# Reading a nanobody interface with a MarR family regulator

The starting design is a 116-residue nanobody that sits against helices and loops of its target, a MarR family winged helix-turn-helix transcriptional regulator from Pseudomonadota.

Target sequence: MAEHIADPEADRTLTLAGDLRVALGAVIRRLRDQANPGDLTWSQKSVLSRIEREGPATISALARAEGVRPQSMGATVSGLETAGWLHGAPDPNDGRQTVLSLTPACVDMIRA

Starting nanobody: QVQLQESGGGLVQAGGSLRLSCVASGRIGSNTAMVWFRQAPGKERKFVAAITSRGTHYAESVKGRFTISRDNAKNTVHLQMNSLKPEDTAVYYCHSMDWLRLRIYWGKGTQVTVSS

The binder's CDR1 and CDR2 loops meet the target's end segment, Pro104 to Ala112. CDR3 covers a hydrophobic patch around target Leu48, Trp85 and Met109 and reaches the loop bearing target Asp39. Numbering is sequential along each chain, not an antibody scheme.

All structures and outcomes here are computed predictions about the interface, not measurements. Each variant makes substitutions in the current lead, the best binder so far.

## 1. Trp99Phe and Leu102Trp

Q: Trp99 lies against target Leu48, Glu52, Trp85, Met109 and Ile110, and Leu102 against target Lys45. Should these substitutions go into affinity maturation?

A: No; they are predicted to undermine binding. Phe99 keeps target Trp85 and Met109 and adds Cys106, but loses the rest. Trp102 moves onto target Leu40, Leu48 and Trp85, while CDR1 loses contacts with target Met109. The smaller ring at 99 may fill the patch less well, though either substitution could be responsible.

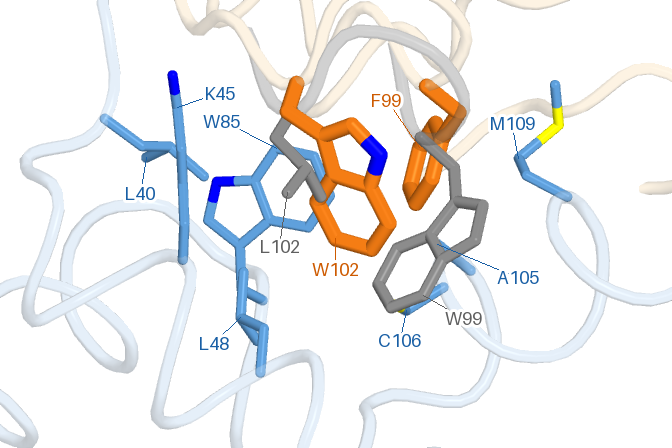
Trp99Phe and Leu102Trp, with old side chains gray, new ones orange, and target residues including Leu48, Trp85 and Met109 blue. Each close-up shows one of several predicted models, with close polar atoms joined by dashes; the discussion ignores those that don't recur across predictions.

## 2. Thr52Val, Gly55Asn and Asp98Gln

Q: Thr52 touches target Ala105 and hydrogen-bonds to Asp108. Gly55 grazes that aspartate, and Asp98 grazes target Trp85 and Met109. Is binding lower or higher after these substitutions?

A: Far lower, by prediction, with no reliable placement of the binder. Valine has threonine's shape without its hydroxyl, so a lost hydrogen bond is one plausible cause.

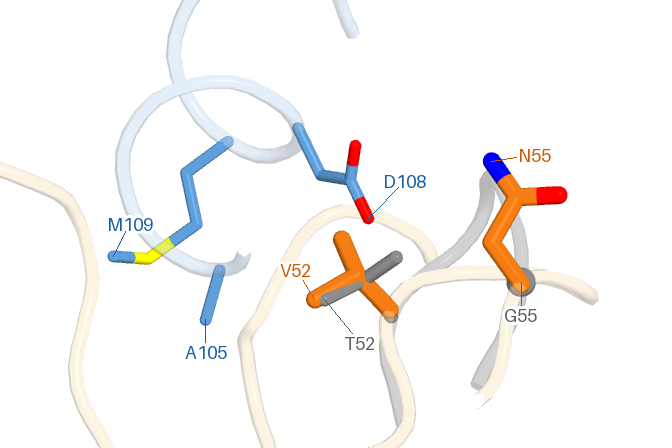
Thr52Val and Gly55Asn overlaid on the earlier pose, near target Ala105, Asp108 and Met109.

## 3. Ala33Leu and Thr52Asp

Q: Ala33 rests on target Met109, and Thr52 bonds to target Asp108. Does this variant lose or gain affinity?

A: It loses a great deal of predicted affinity, and its position becomes uncertain. Asp52 would put one negative charge beside another, and leucine may not fit where alanine does.

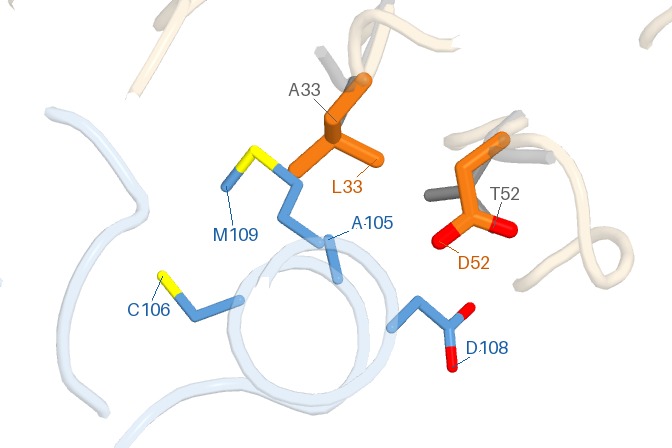
Ala33Leu and Thr52Asp overlaid on the earlier pose, near target Asp108 and Met109.

## 4. Asn31Asp, Thr52Asp and Leu102Pro

Q: Asn31 hydrogen-bonds to the target backbone at Met109 and Ala112, Thr52 bonds to target Asp108, and Leu102 touches target Lys45. Does this variant give the target a stronger partner?

A: No, a much weaker one is predicted, with no dependable pose. Asp52 may again repel target Asp108. Asp31 also lacks asparagine's hydrogen-bond donor, and proline could distort CDR3.

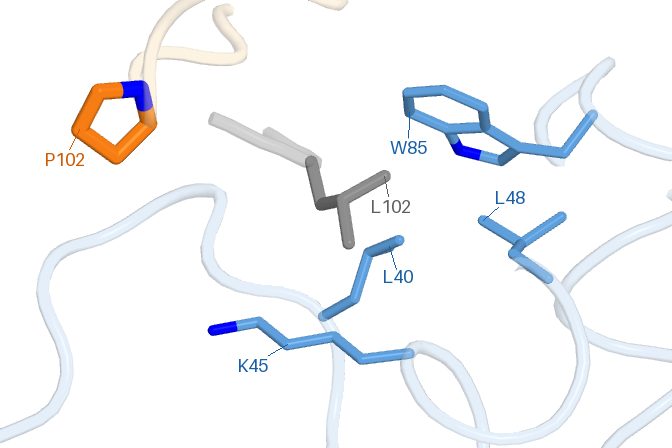
Leu102Pro overlaid on the earlier pose, near target Leu40, Lys45 and Leu48.

## 5. Met97Arg and Leu102Phe

Q: Met97 nestles against target Gly84, Trp85 and Met109, while Leu102 meets target Lys45. Is this pair harmful or helpful to the complex?

A: Very harmful in the model, leaving no trustworthy contacts. Burying arginine's charge in a hydrophobic patch is the likelier problem, though it is not tested alone.

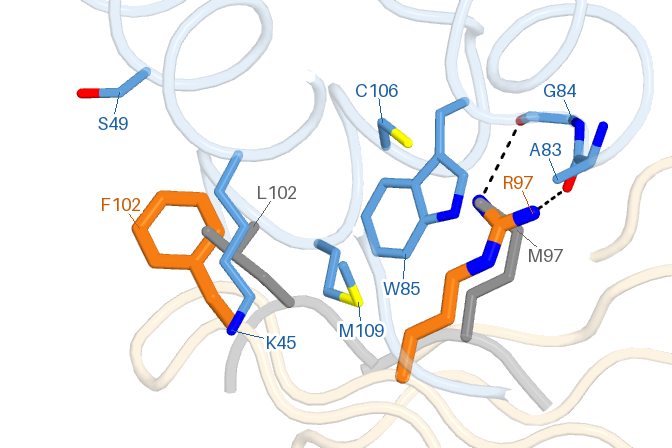
Met97Arg and Leu102Phe with target Lys45, Gly84, Trp85 and Met109.

## 6. Ser53Tyr and Arg103Tyr

Q: Ser53 brushes target Ala112. Arg103 touches target Asn36 and Gly38 and forms a salt bridge with Asp39. Should these tyrosines be carried forward?

A: No; they are expected to weaken binding. Tyr53 finds no steady partner. Tyr103 touches and hydrogen-bonds to target Asp39, but a neutral hydroxyl is probably a poor replacement for the charge pair.

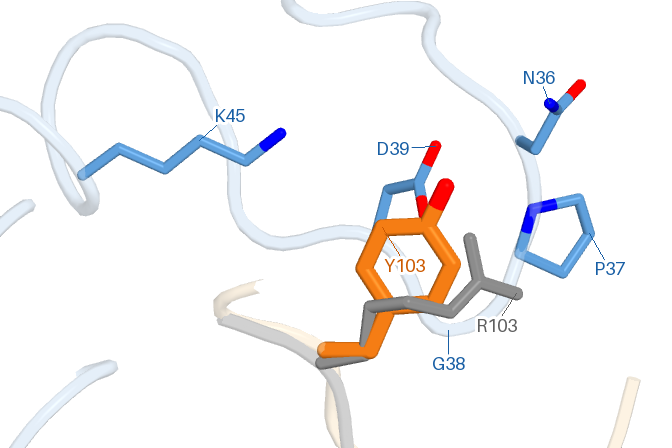
Arg103Tyr with target Asn36, Gly38 and Asp39.

## 7. Asp98Leu and Trp99Ala

Q: Asp98 only skims target Trp85 and Met109, whereas Trp99 spans the hydrophobic patch. Is binding lower or higher with both replaced?

A: Predicted binding is far lower, and no convincing complex emerges. Alanine's methyl group cannot cover the surface that an indole ring does, which probably matters more than the change at 98.

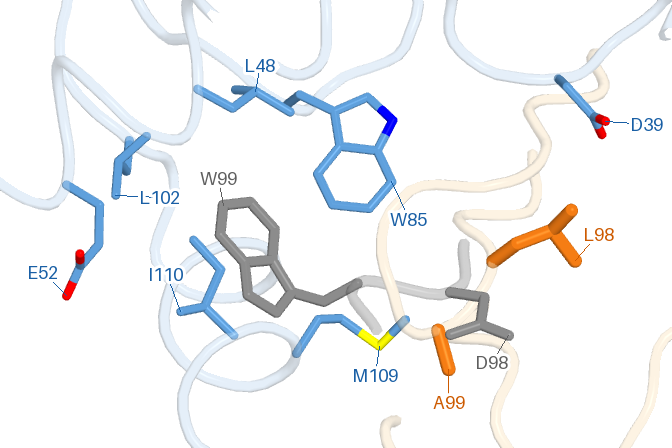
Asp98Leu and Trp99Ala with target Leu48, Glu52, Trp85 and Met109.

## 8. Thr52Lys and His57Phe

Q: Thr52 and His57 both hydrogen-bond to target Asp108, and His57 also touches target Pro104. Does this variant lose or gain affinity against the current lead?

A: It loses heavily in the prediction, and its pose is unresolved. Lysine could attract the aspartate but may be too long here, and phenylalanine cannot supply histidine's hydrogen bond.

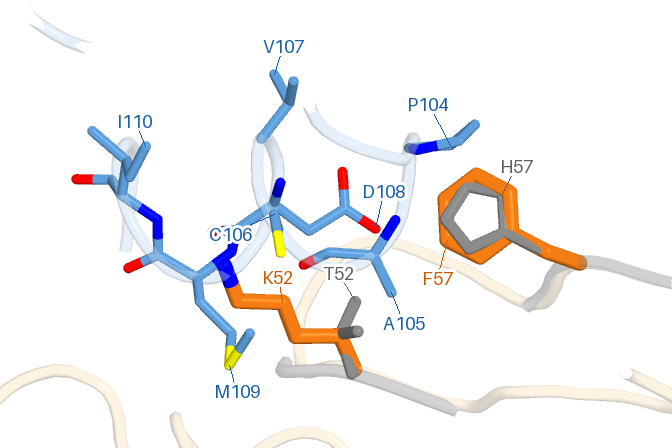
Thr52Lys and His57Phe overlaid on the earlier pose, near target Pro104 and Asp108.

## 9. Asn31Tyr and Leu102Gln

Q: Asn31 bonds to the backbone of target Met109 and Ala112, and Leu102 leans on target Lys45. Does this pair make a stronger partner?

A: No, a roughly equivalent one is predicted, so the current lead stays. Tyr31 touches target Ala112 and bonds to its backbone, but loses the bond to Met109. Gln102 contacts target Leu40 and Lys45 and gains a backbone-to-backbone hydrogen bond with Leu40. Gains and losses may cancel.

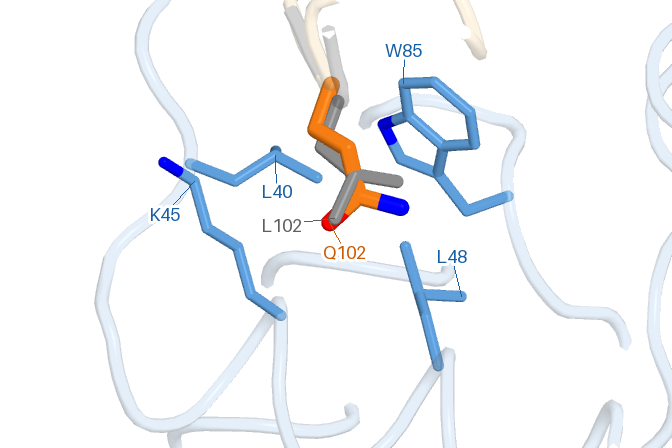
Leu102Gln with target Leu40, Lys45 and Leu48.

## 10. Gly29Ser and Leu102Ala

Q: Gly29 has no steady target contact, and Leu102 touches target Lys45. Are these substitutions harmful or helpful?

A: Harmful, as modelled. Ser29 also lacks a steady contact, while Ala102 keeps target Lys45 and gains the backbone bond to Leu40. Binder Ile104 picks up that leucine too, but binder Asn31 loses its bond to target Met109. That loss or alanine's small surface may matter; the contacts do not settle it.

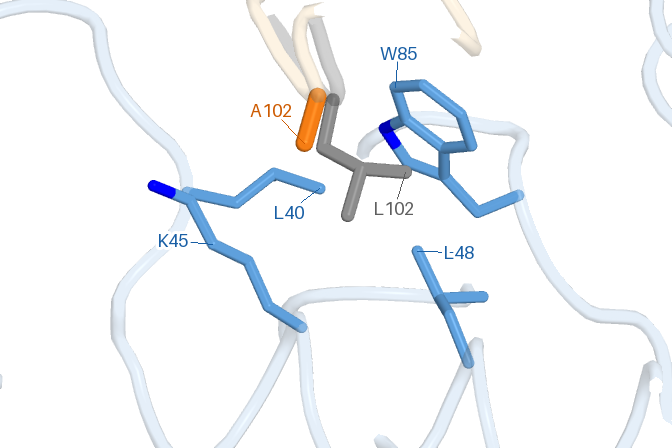
Leu102Ala with target Leu40, Lys45 and Leu48.

## 11. Asn31Val and Arg54Trp

Q: Asn31 bonds to the target backbone at Met109 and Ala112. Arg54 lies against target Asp108 and the like-charged Arg111. Should this pair go into affinity maturation?

A: No; it is predicted to undermine binding severely, leaving no credible pose. Valine's side chain cannot hydrogen-bond, and tryptophan may be too bulky at 54 despite removing the charge repulsion.

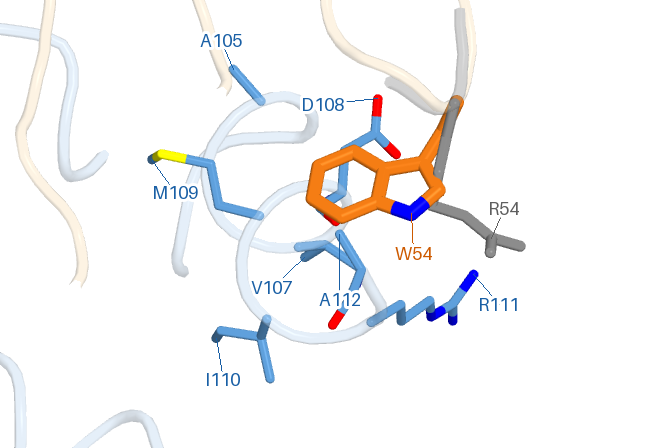
Arg54Trp overlaid on the earlier pose, near target Asp108 and Arg111.

## 12. Ser53Arg, Arg54Ile and Leu102Phe

Q: Ser53 grazes target Ala112, Arg54 sits by target Asp108 and Arg111, and Leu102 touches target Lys45. Is binding lower or higher after these substitutions?

A: Higher, by prediction, and this variant becomes the current lead. Arg53 rests on target Ala112, and Ile54 keeps target Asp108 without placing a positive charge beside Arg111. Phe102 reaches target Leu40, Lys45 and Leu48 and makes the backbone bond to Leu40. Target Met109 gains packing from binder Asn31 but loses it from binder Met97. Less repulsion and broader hydrophobic contact could both contribute.

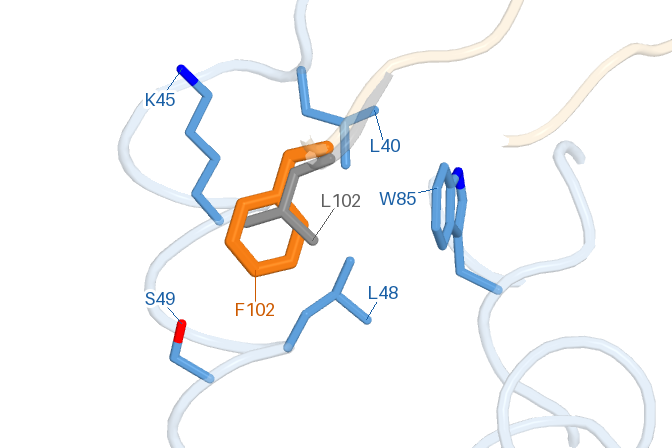
Leu102Phe with target Leu40, Lys45 and Leu48.

## 13. Asn31Phe, Ala33Arg and Ile54Tyr

Q: Asn31 and Ala33 both contact target Met109, and Ile54 touches target Asp108. Do these larger residues give the target a stronger partner?

A: No, a far weaker one is predicted, and it cannot be placed reliably. The added bulk may crowd the target's last helix, and Phe31 gives up a hydrogen-bonding side chain.

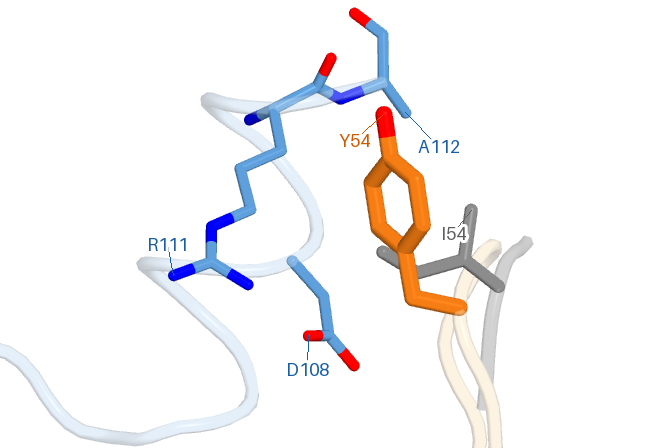
Ile54Tyr overlaid on the earlier pose, near target Asp108, Arg111 and Ala112.

## 14. Met97Leu and Leu100Ser

Q: Met97 now touches target Gly84 and Trp85, while Leu100 has no steady contact. Is this pair harmful or helpful to the complex?

A: Helpful in the model, so both join the current lead. Leu97 keeps the same partners, and Ser100 gains none. Binder His95 now touches target Ala83 and hydrogen-bonds to its backbone. The loop may settle differently, but neither substitution can be credited alone.

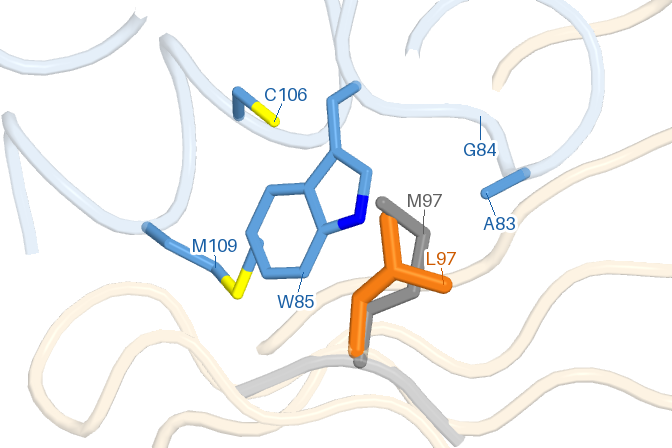
Met97Leu with target Ala83, Gly84 and Trp85.

## 15. Gly29Ser and Ile104Ser

Q: Gly29 still lacks a steady contact. Ile104 touches target Ala83 and Trp85 and shares a backbone hydrogen bond with target Gly38. Do these serines harm or help the complex?

A: They are predicted to help, and both are carried forward. Ser104 keeps the backbone bond and target Trp85 but leaves Ala83, while Ser29 finds no partner. Binder Leu97 trades target Gly84 for Met109. A backbone bond can survive a side-chain change, which may explain why serine is tolerated, but the contacts do not clearly explain the gain.

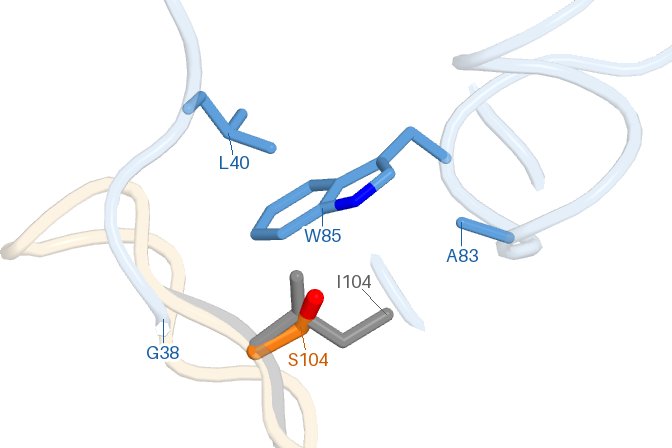
Ile104Ser with target Gly38, Ala83 and Trp85.

## 16. Thr52Lys and His57Thr

Q: Thr52 and His57 hydrogen-bond to target Asp108 and touch target Ala105 and Pro104, respectively. Should these substitutions go into affinity maturation?

A: No; predicted binding falls sharply, with no settled pose. Thr57 may be too short to reach the aspartate and Lys52 too long to fit, suggesting that geometry matters as well as polarity.

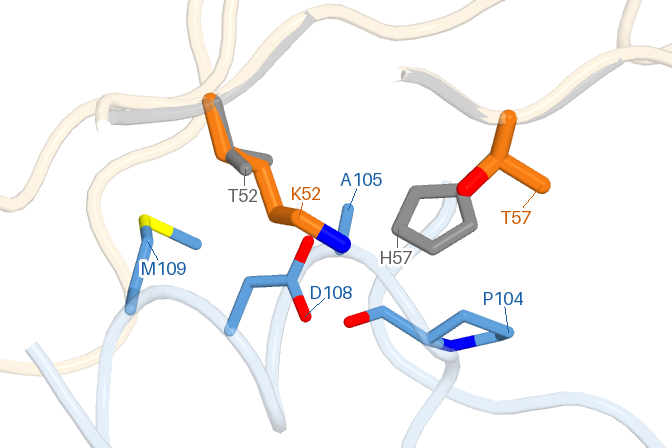
Thr52Lys and His57Thr overlaid on the earlier pose, near target Pro104, Ala105 and Asp108.

## 17. Ala33Trp and His95Leu

Q: Ala33 sits on target Met109, and His95 bonds to the backbone of target Ala83. Is binding lower or higher after these substitutions?

A: Far lower, as computed, and the binder's placement is doubtful. Tryptophan probably overfills alanine's space, and leucine cannot make histidine's side-chain hydrogen bond.

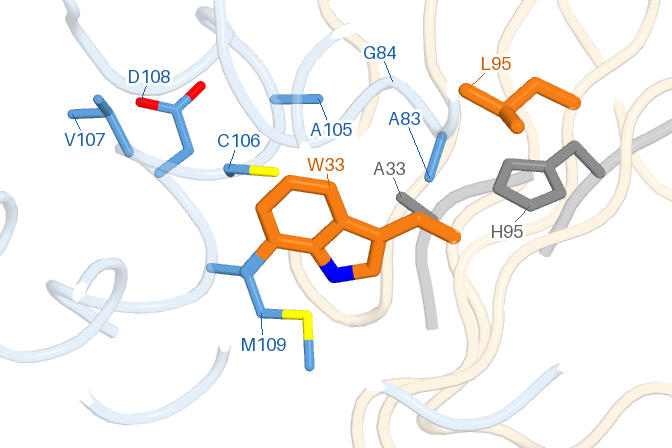
Ala33Trp and His95Leu with target Ala83, Gly84 and Met109.

## What this target wants from a binder

The best design is variant 15, predicted to bind far better than the start. It carries Gly29Ser, Ser53Arg, Arg54Ile, Met97Leu, Leu100Ser, Leu102Phe and Ile104Ser.

Final nanobody: QVQLQESGGGLVQAGGSLRLSCVASGRISSNTAMVWFRQAPGKERKFVAAITRIGTHYAESVKGRFTISRDNAKNTVHLQMNSLKPEDTAVYYCHSLDWSRFRSYWGKGTQVTVSS

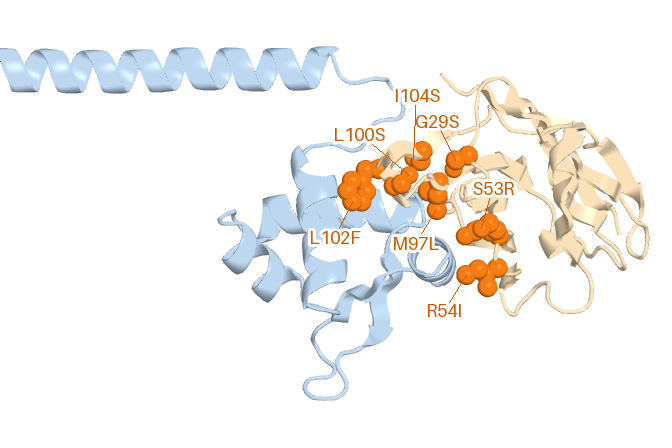
The final complex, with the target pale blue, the binder pale orange and side chains that differ from the start as orange spheres.

Every variant combines substitutions, so preferences at single positions are inferences. In CDR3, the predictions favor hydrophobic cover from Leu97, Trp99 and Phe102 across target Leu40, Leu48, Trp85 and Met109. Polar contacts surround this core: binder Arg103 pairs with target Asp39, binder His95 bonds to target Ala83, and the binder backbone at 102 and 104 bonds to target Leu40 and Gly38.

Along the target's last helix, they favor binder Thr52 and His57 as hydrogen-bond partners for target Asp108, a hydrogen-bonding side chain at 31, a small one at 33, and an uncharged one of moderate size at 54.

They disfavor variants that replace Thr52 or His57, enlarge Ala33, shrink Trp99, put a charge at 97, remove the charge at 103, or place a large aromatic ring at 54.